Target, sulfurtransferase complex subunit TusB from a Xanthomonadales bacterium: MDSNLHLVLGSADSFDACRQFVRQGDAVLLADAGVMALAGDLTGFSSEVPLLALHADVAARGLLQRAQTLPVQLVDDAQWAELVTAHTHTLSWK

Starting nanobody (VHH), numbered sequentially along the chain: QVQLQESGGGLVQAGGSLRLSCAASGSISRFFNPGWYRQAPGKLRELVAAISSTGITYYADSVKGRFTISRDNAKNTVYLQMNSLKAEDTAVYYCNALELRPGSLPQYWGQGTQVTVSS

The predicted pose of the binder on its target:
Amino acid sequence: MDSNLHLVLGSADSFDACRQFVRQGDAVLLADAGVMALAGDLTGFSSEVPLLALHADVAARGLLQRAQTLPVQLVDDAQWAELVTAHTHTLSWK
Amino acid sequence: QVQLQESGGGLVQAGGSLRLSCAASGSISRFFNPGWYRQAPGKLRELVAAISSTGITYYADSVKGRFTISRDNAKNTVYLQMNSLKAEDTAVYYCNALELRPGSLPQYWGQGTQVTVSS
């Protein structure tokens, strides 16, 4: 059974909606305005689910220093493309 | 199959230093943000440090200035240099890495290495 990649593109609210549907084996990728979830409250998000964010979008919004204190893994554009290409099931949240 | 093996843990007096190593069976340059987590008795596992593919480092606030993460792609190893150790650093330290596969992003953990800091 393939895992879901959850693409959070819209906002911190989109992340809050997304987290209710995440399952074991899934991953969450923040991009565009969705990286604003890093400015919010990540309390209770499972350390067993990879939380990733597109480096360029985090940098563009001045969040790199904050990301250093959070359990988020930054990925570059090539890694973003590899993640999306490798997953059969991608769910977008705007 | 990725295997992660930690080494370098042990008993050390407060103020001392330890260097943890995590050797990967696959090429570490293919892993996203390899890093270190720790778990003390009765507490949840927490991030200690990670290093991104672009060289950006991440540290828990409690270890900033005392711990340094690095990696050596030639040796396929991630290191955690731990200086100025305190009793609250006592925990089992785990290595972590992500591997991208078709249809999944499996997460791998080492078996853990005990670090005990005595006063």

All structures and outcomes below are computed predictions, and none was measured experimentally.

## Round 1

Adding S52->L + L98->Y to the starting nanobody, the first reference, was predicted to weaken binding. Binder S52 in CDR2 had made no lasting contact, while L98 in CDR3 had rested against target P50 and Q73. The variant could not be placed reliably, and neither change could be blamed alone.

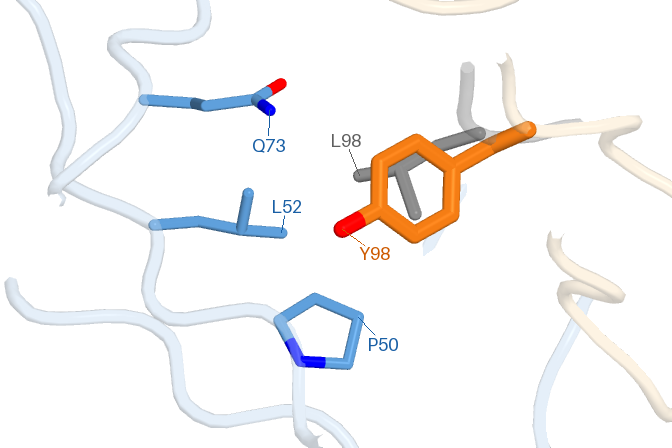
L98->Y near target P50, L52 and Q73, with the old side chain gray, the new one orange and the target blue. Only one of the repeated predictions is pictured each time, with dashes for its possible hydrogen bonds; a bond that most other predictions lack is treated as absent in the text.

## Round 2

When F32->S + P102->G was modeled, the complex was destabilized. Binder F32 in CDR1 had covered target V75, Q79 and L83, whereas P102 in CDR3 only grazed target A86. The binding mode became uncertain, perhaps through lost nonpolar contact, a floppier loop, or both.

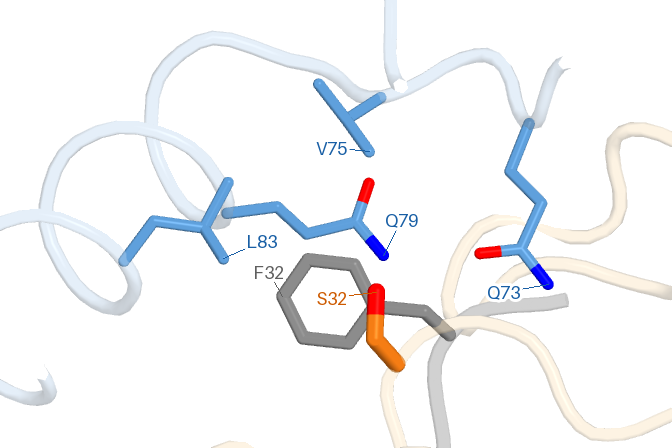
F32->S with target Q73, V75, Q79 and L83.

## Round 3

If tested, F32->R + L100->H would be expected to trail the reference. Binder L100 in CDR3 had lain along a target helix at E82, L83 and A86. Both changes put polar groups where hydrophobic side chains had met target L83, which may explain why no convincing complex emerged.

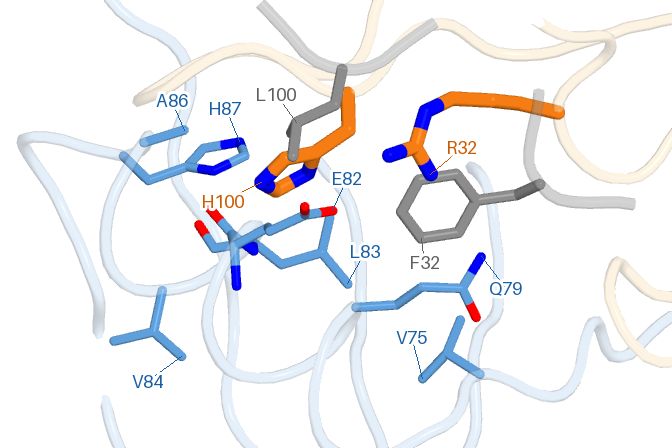
F32->R + L100->H laid onto the reference pose, near target V75, Q79, E82, L83 and A86.

## Round 4

P34->E was a large predicted upgrade to binding and became the reference. Neither side chain at this CDR1 position kept contact with the target. However, the backbone of binder F32 gained a hydrogen bond to target Q79, and binder T54 gained one to target D76. The effect seemed indirect: removing proline's backbone constraint may have let the loops settle better.

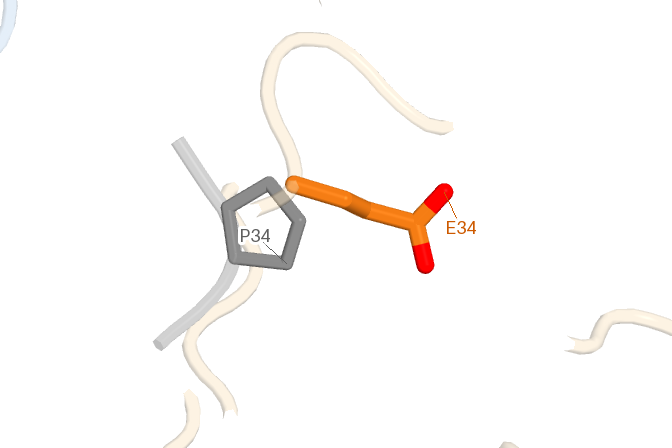
P34->E, with no target residue close enough to be drawn.

## Round 5

As a variant of the reference, R30->T + S52->D was predicted to bind far more weakly. Binder R30 in CDR1 lost its salt bridge to target E82. Binder S52 had brushed target D76 and Q79; aspartate pressed against Q79 but brought a like charge near D76. Both hydrogen bonds gained in round 4 vanished, although binder Q107 reached target P50. Either electrostatic change could have hurt.

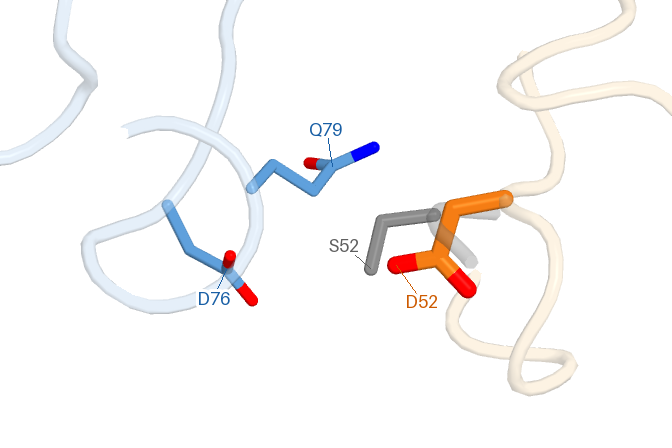
S52->D beside target D76 and Q79.

## Round 6

Adding L98->T + G103->N in CDR3 was predicted to tighten binding, and both changes were kept. Binder T98 traded leucine's packing on target P50 and Q73 for a hydrogen bond to Q73, while binder N96 lost its own bond to that residue.

Binder N103 retained glycine's backbone hydrogen bond with target A86. It also nestled against target D2 and S3 and hydrogen-bonded to the side chains and backbones of S3 and T88. An amide suits such polar surroundings, but the two changes shared the credit.

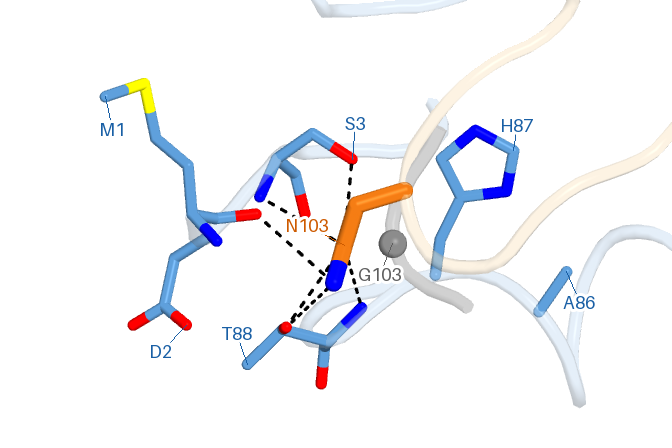
G103->N among target M1, D2, S3, A86, H87 and T88.

## Round 7

When F32->T was modeled, the complex was strongly destabilized, with no dependable pose. Threonine was probably too small and polar to replace the binder's aromatic ring across V75, on a target strand, and Q79 and L83, on the neighboring helix.

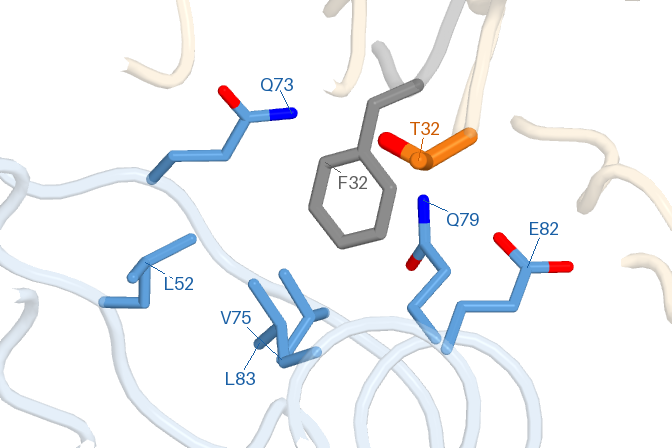
F32->T near target V75, Q79 and L83.

## Round 8

If tested, L100->D would be expected to fall far behind the reference. The binder's leucine had leaned on target E82 and A86, and the variant could not be docked with confidence. Aspartate removed nonpolar surface and may also have been repelled by E82.

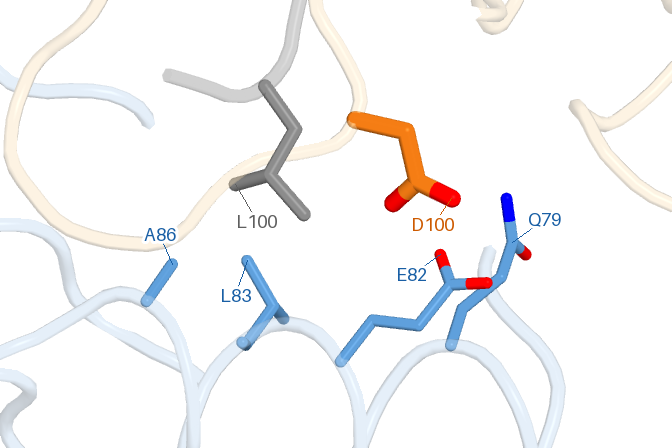
L100->D laid onto the reference pose, near target Q79, E82, L83 and A86.

## Round 9

F32->S, this time alone, was a large predicted downgrade to binding and left the pose unresolved. Like threonine, serine presumably left target V75, Q79 and L83 uncovered. This change could therefore have accounted for round 2 by itself.

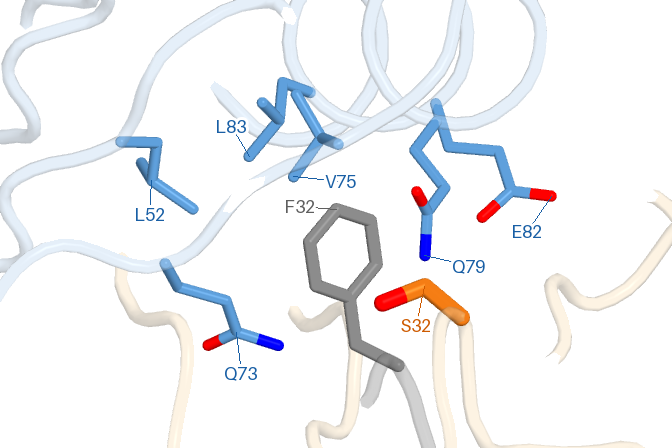
F32->S near target V75, Q79 and L83.

## Round 10

As a variant of the reference, I56->Y + N103->F was predicted to be a far weaker binder. Binder I56 in CDR2 had sat against target D76, and N103 had hydrogen-bonded to target S3 and T88. No reliable placement remained. Phenylalanine cannot form asparagine's side-chain hydrogen bonds, though either ring might also have crowded the interface.

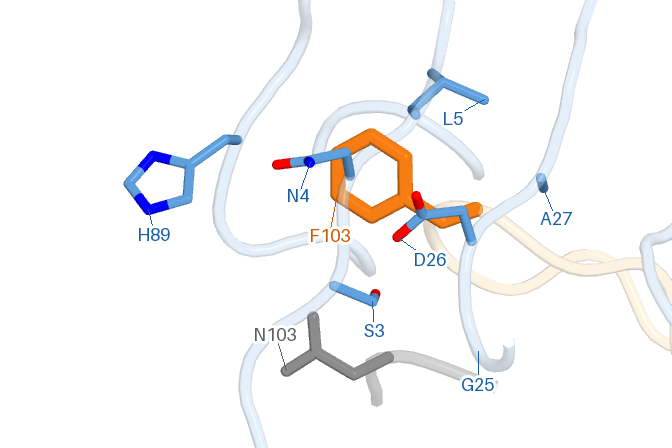
N103->F laid onto the reference pose, near target S3, N4, L5, G25, D26, A27 and H89.

## Round 11

Adding N33->S in CDR1 was predicted to make binding much weaker, and the complex became ill defined. Binder N33 had hydrogen-bonded to target Q73, Q79 and the backbone of L74. Serine is polar too, but probably lacked the reach and bonding groups to link these partners.

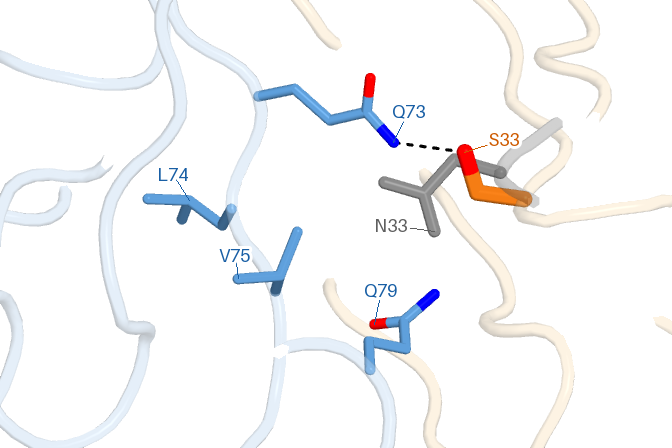
N33->S with target Q73, L74, V75 and Q79.

## Round 12

When S52->L was modeled alone, the complex was stabilized, and the change was carried forward. Where serine had only skimmed target D76 and Q79, leucine fitted against both and reached V75, apparently filling space without adding charge. Binder T54 gained packing on target D76 and framework L44 on target T69, while binder L100 drew away from target E82.

This cast suspicion on L98->Y in round 1, although the reference had since changed.

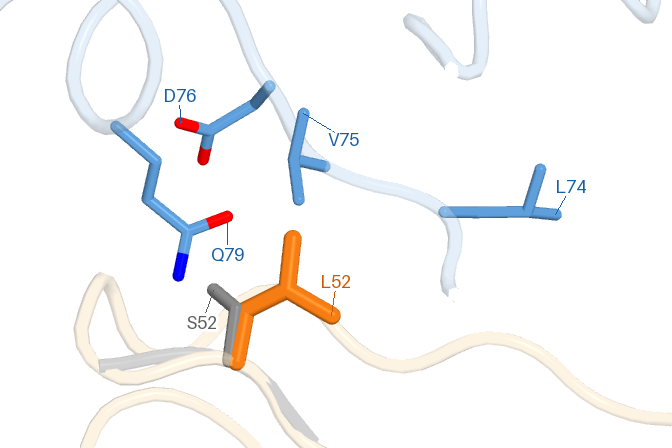
S52->L with target L74, V75, D76 and Q79.

## Round 13

If tested, R101->I + L105->G in CDR3 would be expected to land well behind the reference. Binder R101 had hardly met target A86, but L105 had spanned target P50 and L83. The variant found no trustworthy pose. Losing leucine's hydrophobic contact seemed the likelier cause, but it was not isolated.

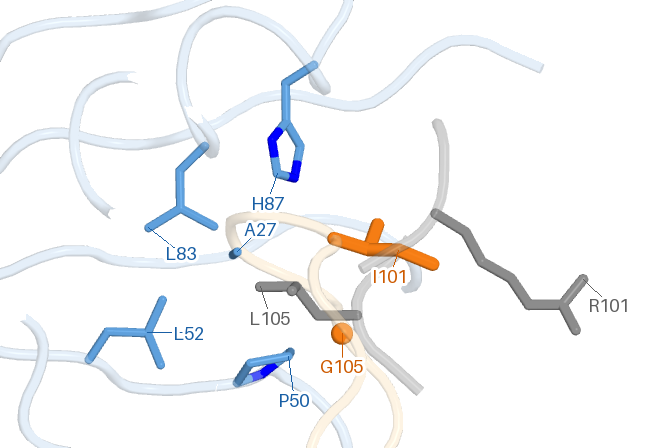
R101->I + L105->G laid onto the reference pose, near target A27, P50, L52, L83 and H87.

## Round 14

N103->K was a large predicted downgrade to binding, with no clear docking position. Binder N103 had been tucked against target M1, D2 and S3, hydrogen-bonding to M1, S3, A86 and T88. Despite the acidic D2 nearby, lysine was probably too long, and its side chain cannot accept hydrogen bonds as an amide does.

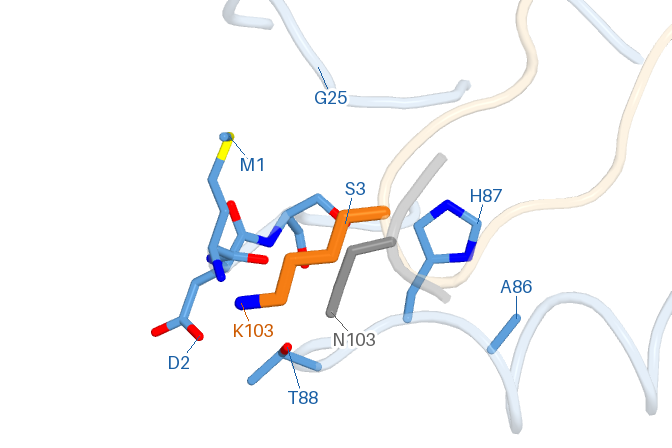
N103->K laid onto the reference pose, near target M1, D2, S3, A86 and T88.

## Round 15

As a variant of the reference, L100->R was predicted to bind much more weakly and could not be positioned reliably. The binder's leucine now packed only against target A86. With both charges faring badly, the site seemed to prefer a nonpolar side chain, even close to target E82.

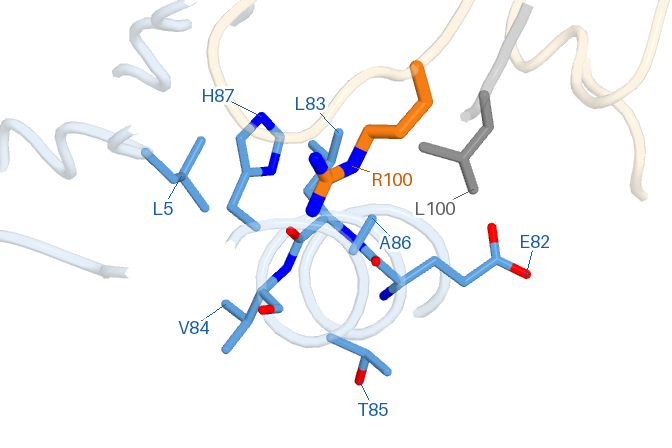
L100->R laid onto the reference pose, near target E82, L83, A86 and H87.

## Round 16

Adding F32->L + N103->G was predicted to weaken binding greatly, and the pose was again uncertain. Leucine offered less surface to target V75, Q79 and L83, while glycine gave up the side-chain bonds to target S3 and T88. Earlier references had docked with G103, hinting that the ring mattered, but the effects were not separated.

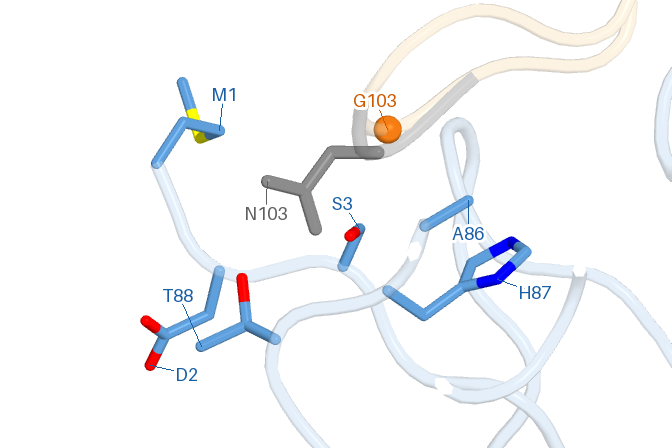
N103->G with target M1, D2, S3, A86, H87 and T88.

## Final design and target preferences

The best design came from round 12 and carried P34->E + S52->L + L98->T + G103->N. It was predicted to bind far better than the start, with a confidently modeled interface.

Final sequence: QVQLQESGGGLVQAGGSLRLSCAASGSISRFFNEGWYRQAPGKLRELVAAILSTGITYYADSVKGRFTISRDNAKNTVYLQMNSLKAEDTAVYYCNATELRPNSLPQYWGQGTQVTVSS

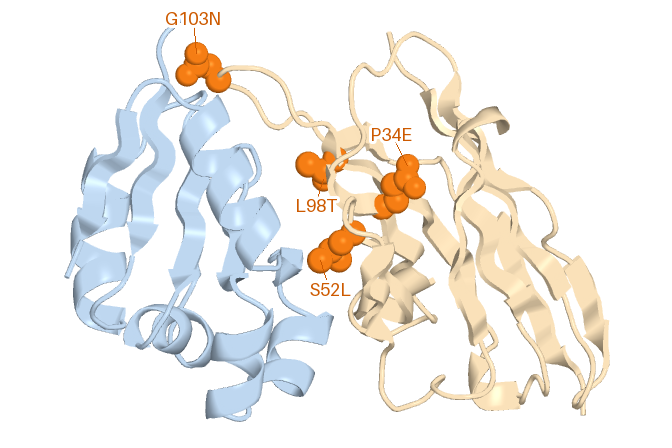
The final complex, with the target pale blue, the binder pale orange and side chains differing from the start as orange spheres.

The predictions favored nonpolar cover for target V75, Q79 and L83, supplied by phenylalanine at binder position 32 and supported by leucine at 52. The best design also kept binder L100 on target A86 and binder L105 on target P50 and L83.

Around this core, they favored precisely sized polar groups: binder N33 for target Q73, L74 and Q79, and binder N103 for the target's N-terminus and T88. Binder T98 bonded to target Q73 and binder R30 paired with target E82, though neither was varied alone. Glutamate beat proline at binder position 34 without steady contact.

The predictions argued against small polar residues at binder position 32, a shorter side chain at 33, either charge at 100 and lysine at 103. Less certainly, they disfavored an acid facing target D76, aromatic rings at binder positions 98 or 103, and glycine at 105.